# Reading a nanobody interface: side-chain replacements against PqqD

The target is pyrroloquinoline quinone biosynthesis protein PqqD.

Target sequence: MEELNTRLAQCYKKDDQLVSREIAGELILVPIRAHANELDSIFTLNETGAWIWEQLDGEKSLAEICSGLVSEFEVNTETAEQDLLEIIQNLEAIQAVVKV

Starting nanobody, numbered sequentially rather than by an antibody scheme: QVQLVESGGSLVQPGGSLRLSCAASGRTISSYNMGWFRQAPGKEREFVAAILGSDGSTNYADSAKGRFTLSRDNTKNTVYLQMNSLKPDDTAVYYCAAGSPFFKYLTEGNVSYWGQGTQVTVSS

Backbone model:
């Protein structure tokens, strides 16, 4: 039973209720719904986080995104997998992304 | 997968000093944004200090600036909060926190792992 493989097979897409804005290579995510604005959070992603965000198109699996992360940023595969799943969990919890 | 264990909380007199430790296991913390939050009775949990995984830079809440120093020892997989000139208003449970390095800042909403907390009481 490989929970990691099951999670990596999943696809996520951006929630349409967010506004994103790139500033100096960093990405600012701001919820635009009234209920999301009541959560009162602005999230700033660094360059690597912004790259991951751009890959969340509902088509690429997390495994595919992880492979891209490894090649684009020359990071260890196991570290990339763990870090990707952690940020996806955070983004899901703040309703920035939804599972497809 | 990451477990954070705080220690060092105790009763101290106003003006005293205390050093909190947060030992991590499961993964090395060198890449995480690491920090401390605190929660006083009846209040919301609030940010105290963070050290970024990307470059080791630190930032502090206004209430902590000049009195608290956050440091990281990657060889022991541990972060420390040195608290000086303690005031009764610093009384709280202090929580260690670890957040994804892909966020620019550590905020309560982007914390991935929380410790169980350590009690600091400042009273005469």
């Amino acid at each position: 039973m490989e929970e990691l493989n099951t999670r990596l097979a999943q696809c996520y897409k951006k929630d349409d209720q967010l506004v994103s804005r790139e500033i100096a290579g960093e990405l600012i995510l701001v919820p635009i719904r009234a209920h999301a604005n009541e959560l009162d959070s602005i999230f700033t992603l660094n360059e690597t986080g912004a790259w991951i965000w751009e890959q969340l198109d509902g088509e690429k699996s997390l495994a595919e995104i992880c492979s891209g992360l490894v090649s684009e940023f020359e990071v260890n595969t196991e570290t990339a997998e763990q870090d990707l799943l952690e940020i996806i969990q955070n983004l899901e919890a703040i309703q920035a992304v939804v599972k497809v | 997968q990451v477990q954070l264990v705080e220690s060092g909380g105790s009763l101290v007199q106003p003006g005293g000093s205390l050093r909190l430790s947060c030992a991590a296991s499961g993964r090395t913390i060198s890449s995480y944004n690491m920090g401390w939050f605190r929660q006083a009775p009846g209040k919301e949990r609030e940010f105290v200090a963070a050290i970024l995984g990307s470059d080791g830079s630190t930032n502090y809440a206004d209430s902590a600036k000049g009195r608290f120093t956050l440091s990281r020892d990657n060889t022991k997989n541990t972060v420390y909060l040195q608290m000086n000139s303690l005031k009764p208003d610093d009384t709280a449970v202090y929580y260690c926190a670890a957040g994804s390095p892909f966020f620019k800042y550590l905020t309560e909403g982007n914390v991935s792992y929380w410790g169980q907390g350590t009690q600091v009481t400042v009273s005469s």

Every complex described here is a computed model, and every binding outcome is a prediction from such models, not a measurement.

## 1. F102Y

The binder's Phe102, in CDR3, packs against the target's Thr48, Gly49, Ile52, Asp83 and Ile87, and makes a backbone-to-backbone hydrogen bond with Asn46. Does F102Y weaken or strengthen binding?

It is predicted to strengthen it, and this design becomes the running best. Tyrosine keeps those contacts and adds a hydrogen bond to the target's Asp83. The likely advantage is a ring that fits the same surface while offering a hydroxyl to its polar edge.

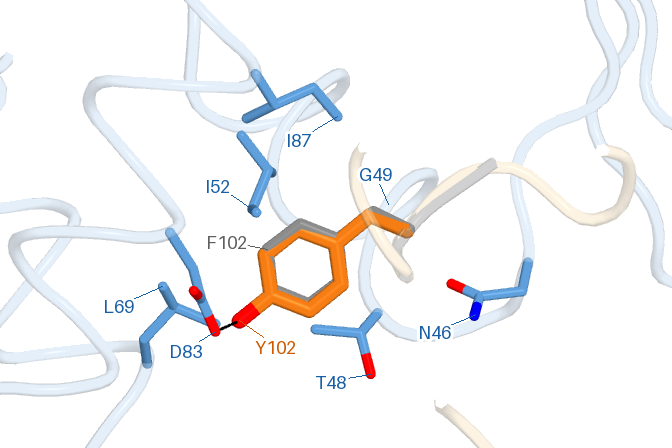
F102Y, with the old side chain in gray, the new one in orange and target residues, including Asn46, Ile52, Asp83 and Ile87, in blue. Here and below, any dashes link polar atoms that lie close in one sampled model; only those that persist from model to model count as bonds in the text.

## 2. Y102F+K104E

The binder's Tyr102 hydrogen-bonds to the target's Asp83. Its CDR3 neighbor Lys104 rests on the target's Glu26 and Thr44, forming a salt bridge with the first and a backbone hydrogen bond with the second. Does Y102F+K104E hold onto the target as well as before?

No, it is predicted to hold less well. The bond to Asp83 disappears, and Glu104 puts a negative charge beside Glu26. Repulsion plausibly contributes, but undoing the earlier gain could also explain the loss.

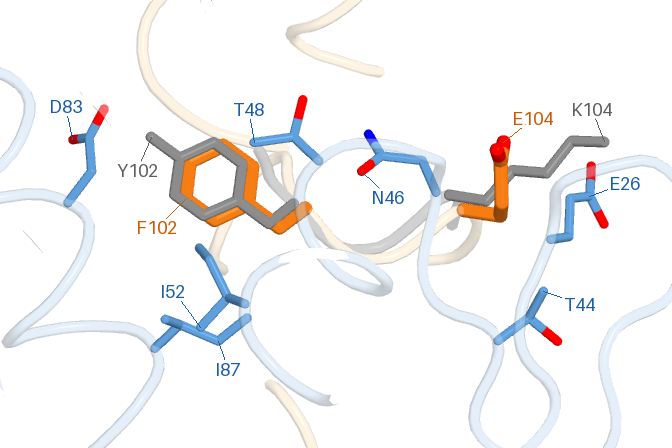
Y102F+K104E, with the target's Glu26, Thr44, Asn46 and Asp83.

## 3. K104G

Take the binder's Lys104 alone, with its packing on the target's Glu26 and Thr44 and its salt bridge. Does K104G make the association less stable?

Yes, the modeled association is far less stable. Glycine keeps only the backbone bond to Thr44, which appears insufficient by itself. Packing and charge vanish together, and the loop may also become more flexible, so this design cannot separate the causes.

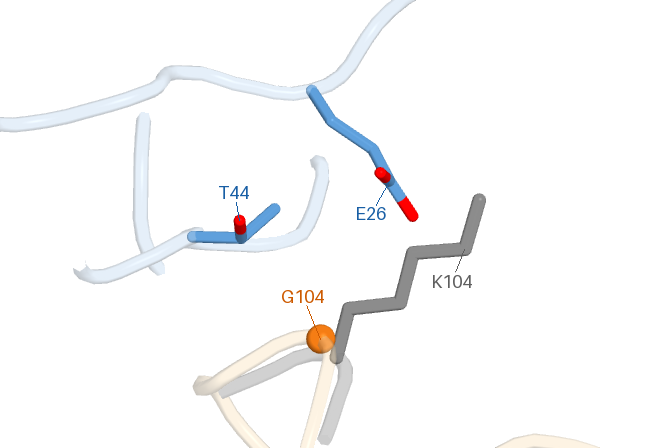
K104G beside the target's Glu26 and Thr44.

## 4. S31T+G109R

The binder's Ser31, in CDR1, only grazes the target's Asp83, while Gly109, in CDR3, hydrogen-bonds through its backbone to the target's Asn90. What would you expect S31T+G109R to do to binding strength, if anything?

Essentially nothing, by prediction, so the running best stands. Thr31 finds no lasting contact. Arg109 gives up the bond to Asn90, but hydrogen-bonds to the target's Ser41 and leans on Phe43. Gains and losses may cancel, or both positions may matter little here.

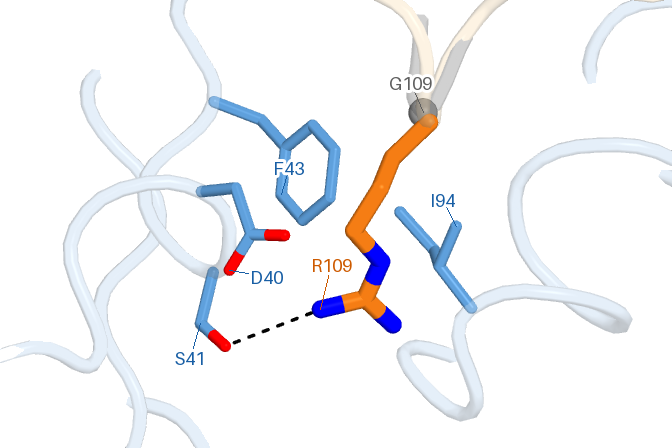
G109R near the target's Asp40, Ser41, Phe43 and Ile94.

## 5. K104Y

The binder's Lys104 lays a flexible, charged chain across the target's Glu26 and Thr44. Could K104Y weaken the interaction?

Yes, it likely does: predicted binding is weaker. Tyrosine extends the packing to the target's Leu45 and Asn46, but the salt bridge goes, and the binder's Ser100 loses its contact with the target's Ile87. A broad, rigid ring may fit awkwardly here and shift the loop. Touching more residues does not guarantee a better fit.

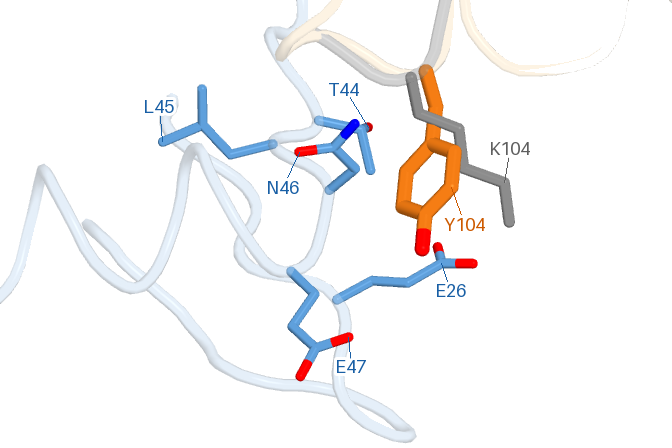
K104Y with the target's Glu26, Thr44, Leu45 and Asn46.

## 6. Y102N

The ring of the binder's Tyr102 lies among the target's Thr48, Gly49, Ile52, Asp83 and Ile87. Should Y102N bind worse than the running best?

Yes, it is predicted to bind far worse. Asparagine keeps the backbone bond to the target's Asn46 but no longer reaches Ile52 or Asp83. The binder's Ser100 and Asn110 also lose packing contacts. A short amide probably leaves unfilled the space that an aromatic ring occupies.

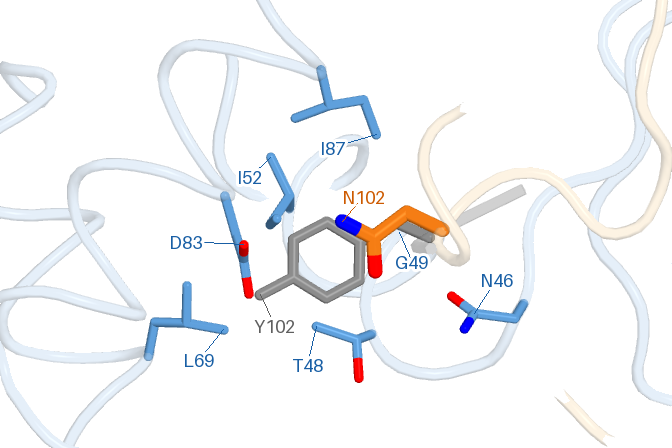
Y102N among the target's Thr48, Gly49, Ile52, Asp83 and Ile87.

## 7. K104L

The binder's Lys104 offers both a hydrocarbon stem, packed on the target's Glu26 and Thr44, and a charged tip. Does K104L weaken or strengthen binding?

Neither; predicted binding is steady, and lysine stays. Leucine packs on Glu26, Thr44 and Asn46 of the target and preserves the backbone bond. The salt bridge therefore seems dispensable when a suitable aliphatic side chain covers this patch, something glycine cannot do and tyrosine may be the wrong shape for.

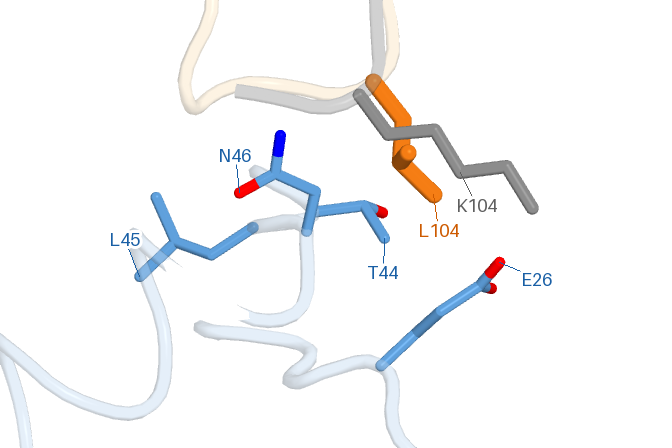
K104L with the target's Glu26, Thr44, Leu45 and Asn46.

## 8. F103W

The binder's Phe103, in CDR3, sits between the target's strand residues Phe43 and Leu45 and its helix residues Ile87 and Asn90. Does F103W hold onto the target as well as before?

Yes, and the prediction is that it holds even better, making it the running best. Tryptophan keeps those contacts, adds the target's Thr44 and Leu91, and hydrogen-bonds to Asn90. Its larger ring probably fills this mostly hydrophobic pocket more completely, while the indole NH supplies a donor that phenylalanine lacks.

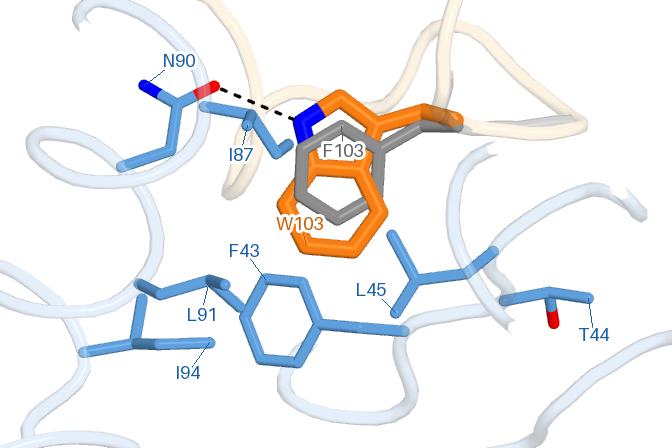
F103W among the target's Phe43, Thr44, Leu45, Ile87, Asn90 and Leu91.

## 9. G109T

In the new running best, the binder's Gly109 merely brushes the target's Phe43 and Ile94. Does G109T make the association less stable?

No, computed stability is about the same, and glycine is retained. Threonine packs on Phe43, but that contact probably lies too near the edge of the interface to contribute much.

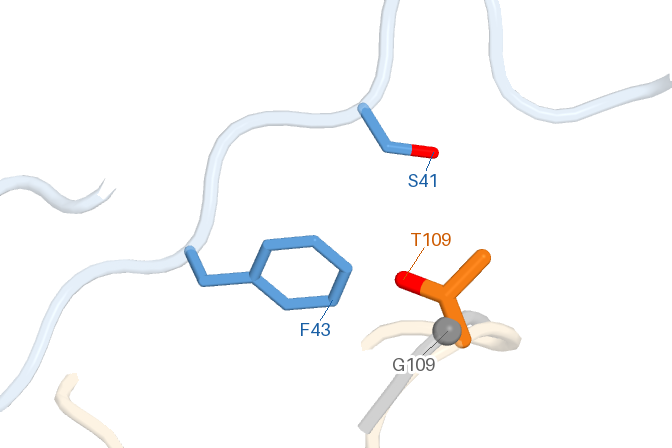
G109T near the target's Ser41 and Phe43.

## 10. K104N

The binder's Lys104 now packs on the target's Asn46 as well as Glu26 and Thr44, with its salt bridge intact. What would you expect K104N to do to binding strength?

It is predicted to weaken it greatly. Asparagine touches the same residues and trades the salt bridge for a hydrogen bond to Glu26. Nearby, the binder's Trp103 loses contact with Thr44. Since leucine was tolerated, lost charge alone is an unlikely explanation. More probably, a short polar side chain cannot provide the hydrocarbon surface that lysine and leucine share.

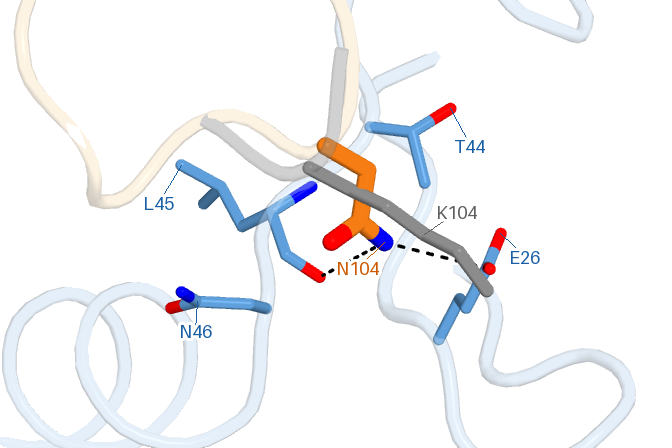
K104N beside the target's Glu26, Thr44, Leu45 and Asn46.

## 11. G109L

With no side chain, the binder's Gly109 makes only glancing contact with the target's Phe43 and Ile94. Could G109L weaken the interaction?

That is unlikely; the modeled interaction stays similar, and the running best is unchanged. Leucine packs on Phe43, as threonine and arginine did. Such different side chains giving the same result suggests a permissive position.

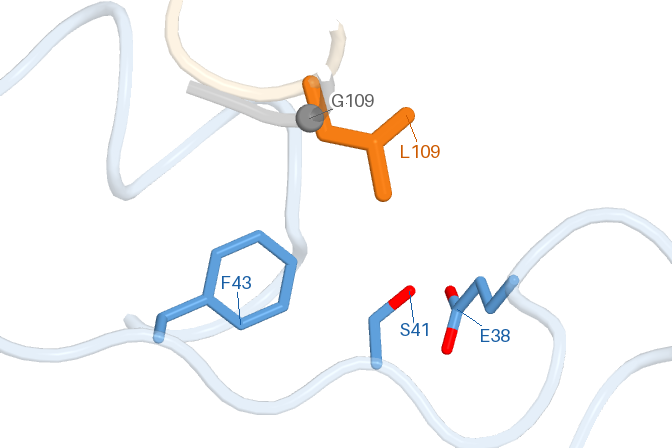
G109L near the target's Glu38, Ser41 and Phe43.

## 12. S100I

The binder's Ser100, in CDR3, lightly touches Ile87 and Asn90 on a target helix. Should S100I bind worse than the running best?

Yes, far worse, according to the prediction. Isoleucine packs on the target's Asp83, Glu86 and Ile87, while the binder's Ser112 loses its hydrogen bond to Asn90. A branched, nonpolar group probably crowds the site and shields two carboxylates from water without giving them a bonding partner.

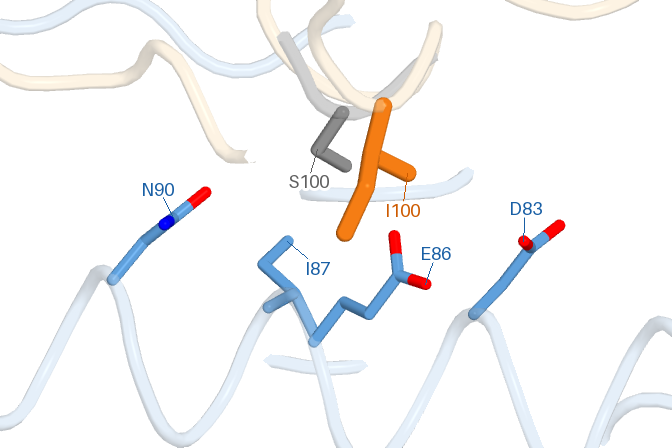
S100I against the target's Asp83, Glu86, Ile87 and Asn90.

## 13. Y102N with Trp103

With Trp103 beside it, the binder's Tyr102 still packs on the target's Thr48, Gly49, Ile52, Asp83 and Ile87, although its hydrogen bond to Asp83 is absent from this model. Does Y102N weaken or strengthen binding in this setting?

Predicted binding again weakens sharply. Asparagine retains the backbone bond to the target's Asn46 but packs only on Gly49 and Ile87. The larger neighbor apparently cannot compensate, suggesting that each ring fills a space of its own.

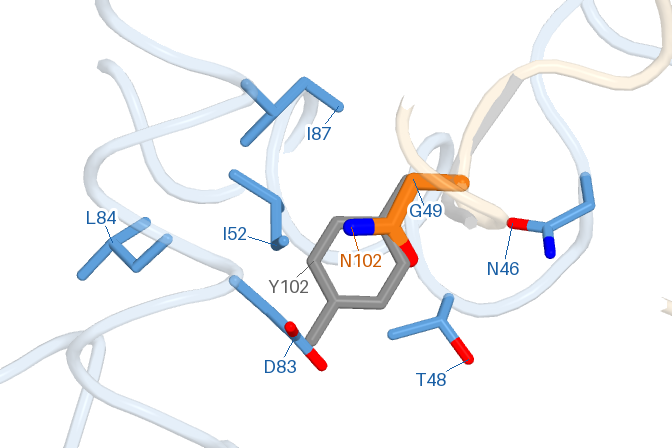
Y102N with the target's Thr48, Gly49, Ile52, Asp83 and Ile87.

## 14. W103R

The binder's Trp103 contacts the target's Phe43, Thr44, Leu45, Ile87 and Leu91, and hydrogen-bonds to Asn90. Does W103R hold onto the target as well as before?

No, it is predicted to hold far less well. The model settles on no reliable binding arrangement, so its contacts cannot be described. A reasonable inference is that burying a charge in this hydrophobic pocket is costly, especially once the ring's packing is gone.

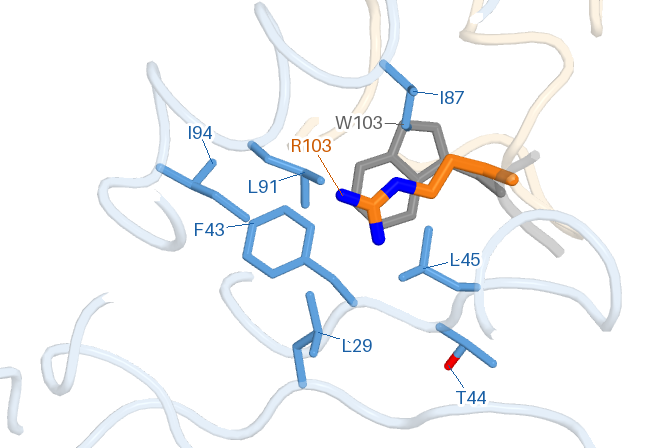
W103R, laid onto the earlier design's pose, with the target's Phe43, Leu45, Ile87 and Leu91.

## 15. S31R+S100N

The binder's Ser31 just reaches the target's Asp83, and Ser100 skims the target's Ile87 and Asn90. Does S31R+S100N make the association less stable?

No, the computed association is more stable, and both replacements enter the running best. Arg31 packs on the target's Thr79 and forms a salt bridge with Asp83. Asn100 hydrogen-bonds to Glu86 and to the backbone of Asp83, and packs on Ile87. Both seem suited to this acidic helix face, offering polar partners that isoleucine at 100 could not. Neither is tested alone, so the credit belongs to the pair.

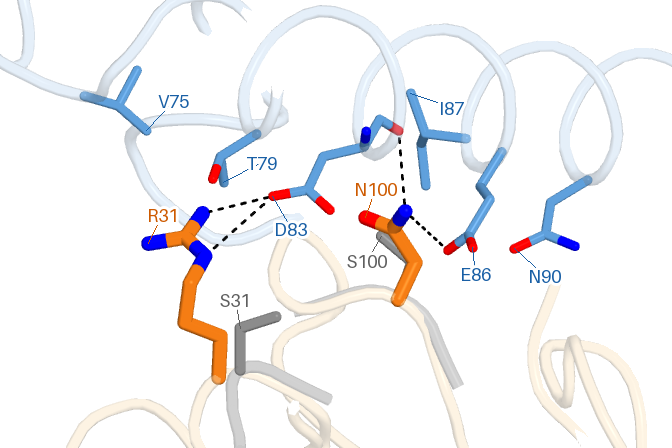
S31R+S100N with the target's Thr79, Asp83, Glu86 and Ile87.

## 16. T107S

The binder's Thr107, in CDR3, has only a faint contact with the target's Phe43. What would you expect T107S to do to binding strength?

Probably nothing: the prediction hardly moves, and threonine stays. Serine makes the same marginal contact, so the missing methyl group appears to do little at the interface.

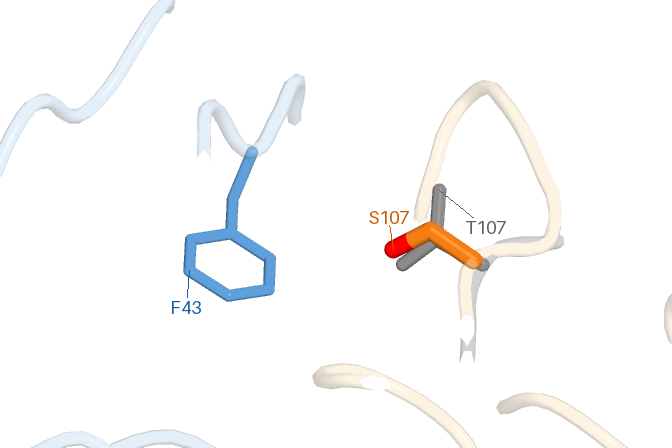
T107S near the target's Phe43.

## 17. W103I

The binder's Trp103 spans the pocket from the target's Phe43 and Leu45 to Ile87, Asn90 and Leu91. Could W103I weaken the interaction?

Yes, and the predicted loss is large. Isoleucine touches only Phe43, Ile87 and Asn90, without the hydrogen bond, and the binder's Tyr102 loses contact with Ile87. A new bond from the binder's Thr107 to the backbone of the target's Asp40 does not rescue it. Hydrophobicity alone seems insufficient; the pocket apparently needs a large, flat ring.

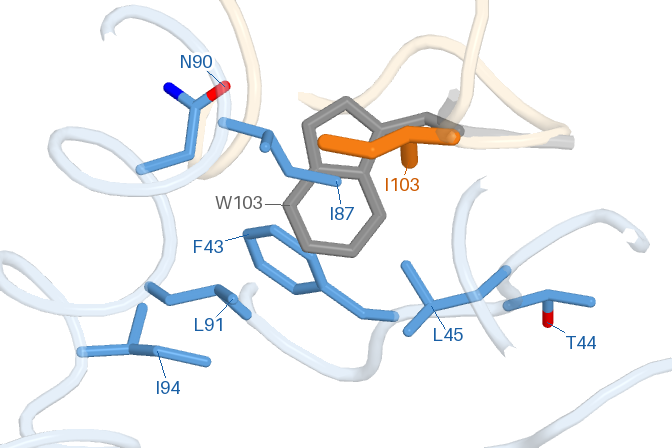
W103I among the target's Phe43, Leu45, Ile87, Asn90 and Leu91.

## 18. Y113H

The binder's Tyr113, in CDR3, packs on the target's Glu86 and hydrogen-bonds to it. Should Y113H bind worse than the running best?

No, it is predicted to bind about equally, and tyrosine is kept. Histidine preserves the hydrogen bond but not the packing. The binder's Ser112 now packs on Glu86, while its Arg27 loses a salt bridge to that residue. The retained bond and the rearranged contacts may roughly balance the losses.

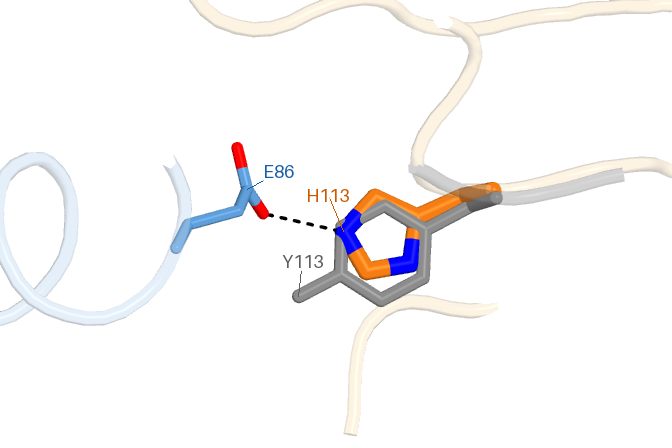
Y113H beside the target's Glu86.

## What does this target want from a binder?

The best design overall is S31R+S100N+F102Y+F103W. It is predicted to bind far better than the starting nanobody, and its interface is modeled with confidence.

Final sequence: QVQLVESGGSLVQPGGSLRLSCAASGRTISRYNMGWFRQAPGKEREFVAAILGSDGSTNYADSAKGRFTLSRDNTKNTVYLQMNSLKPDDTAVYYCAAGNPYWKYLTEGNVSYWGQGTQVTVSS

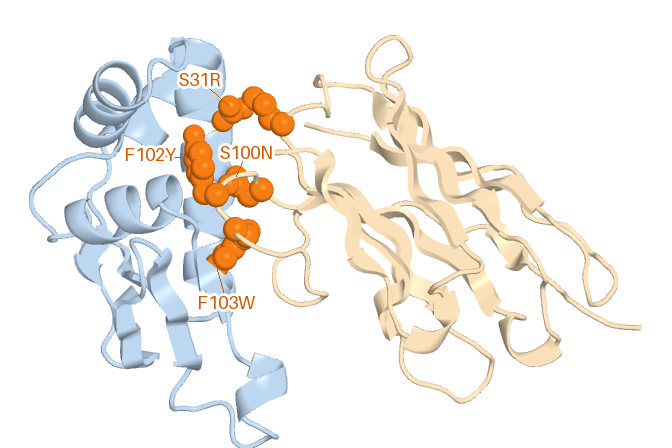
The final complex, with the target in pale blue, the binder in pale orange and the side chains that differ from the start as orange spheres.

The predictions favor a core built on binder positions 102 to 104, held by backbone hydrogen bonds to the target's Asn46 and Thr44. Position 102 prefers an aromatic ring against the target's Ile52 and Ile87, with tyrosine ahead of phenylalanine, though its hydrogen bond to Asp83 comes and goes and is absent from the final model. Position 103 prefers tryptophan, which fills the hydrophobic pocket and bonds to the target's Asn90. Position 104 favors a substantial aliphatic portion, from lysine or leucine, over the target's Glu26 and Thr44.

Around this core, the models favor positive charges and hydrogen-bond donors facing the target's Asp83 and Glu86. The binder's Arg31 and Asn100, supported as a pair, join its original Arg27, Tyr32 and Tyr113 there. Binder positions 107, 109 and 113 tolerate the replacements tried without predicted gain.

The predictions argue against isoleucine at binder position 100, a short polar residue at 102, and a charged or smaller aliphatic residue at 103. At 104, they disfavor glycine, asparagine, tyrosine and possibly a negative charge.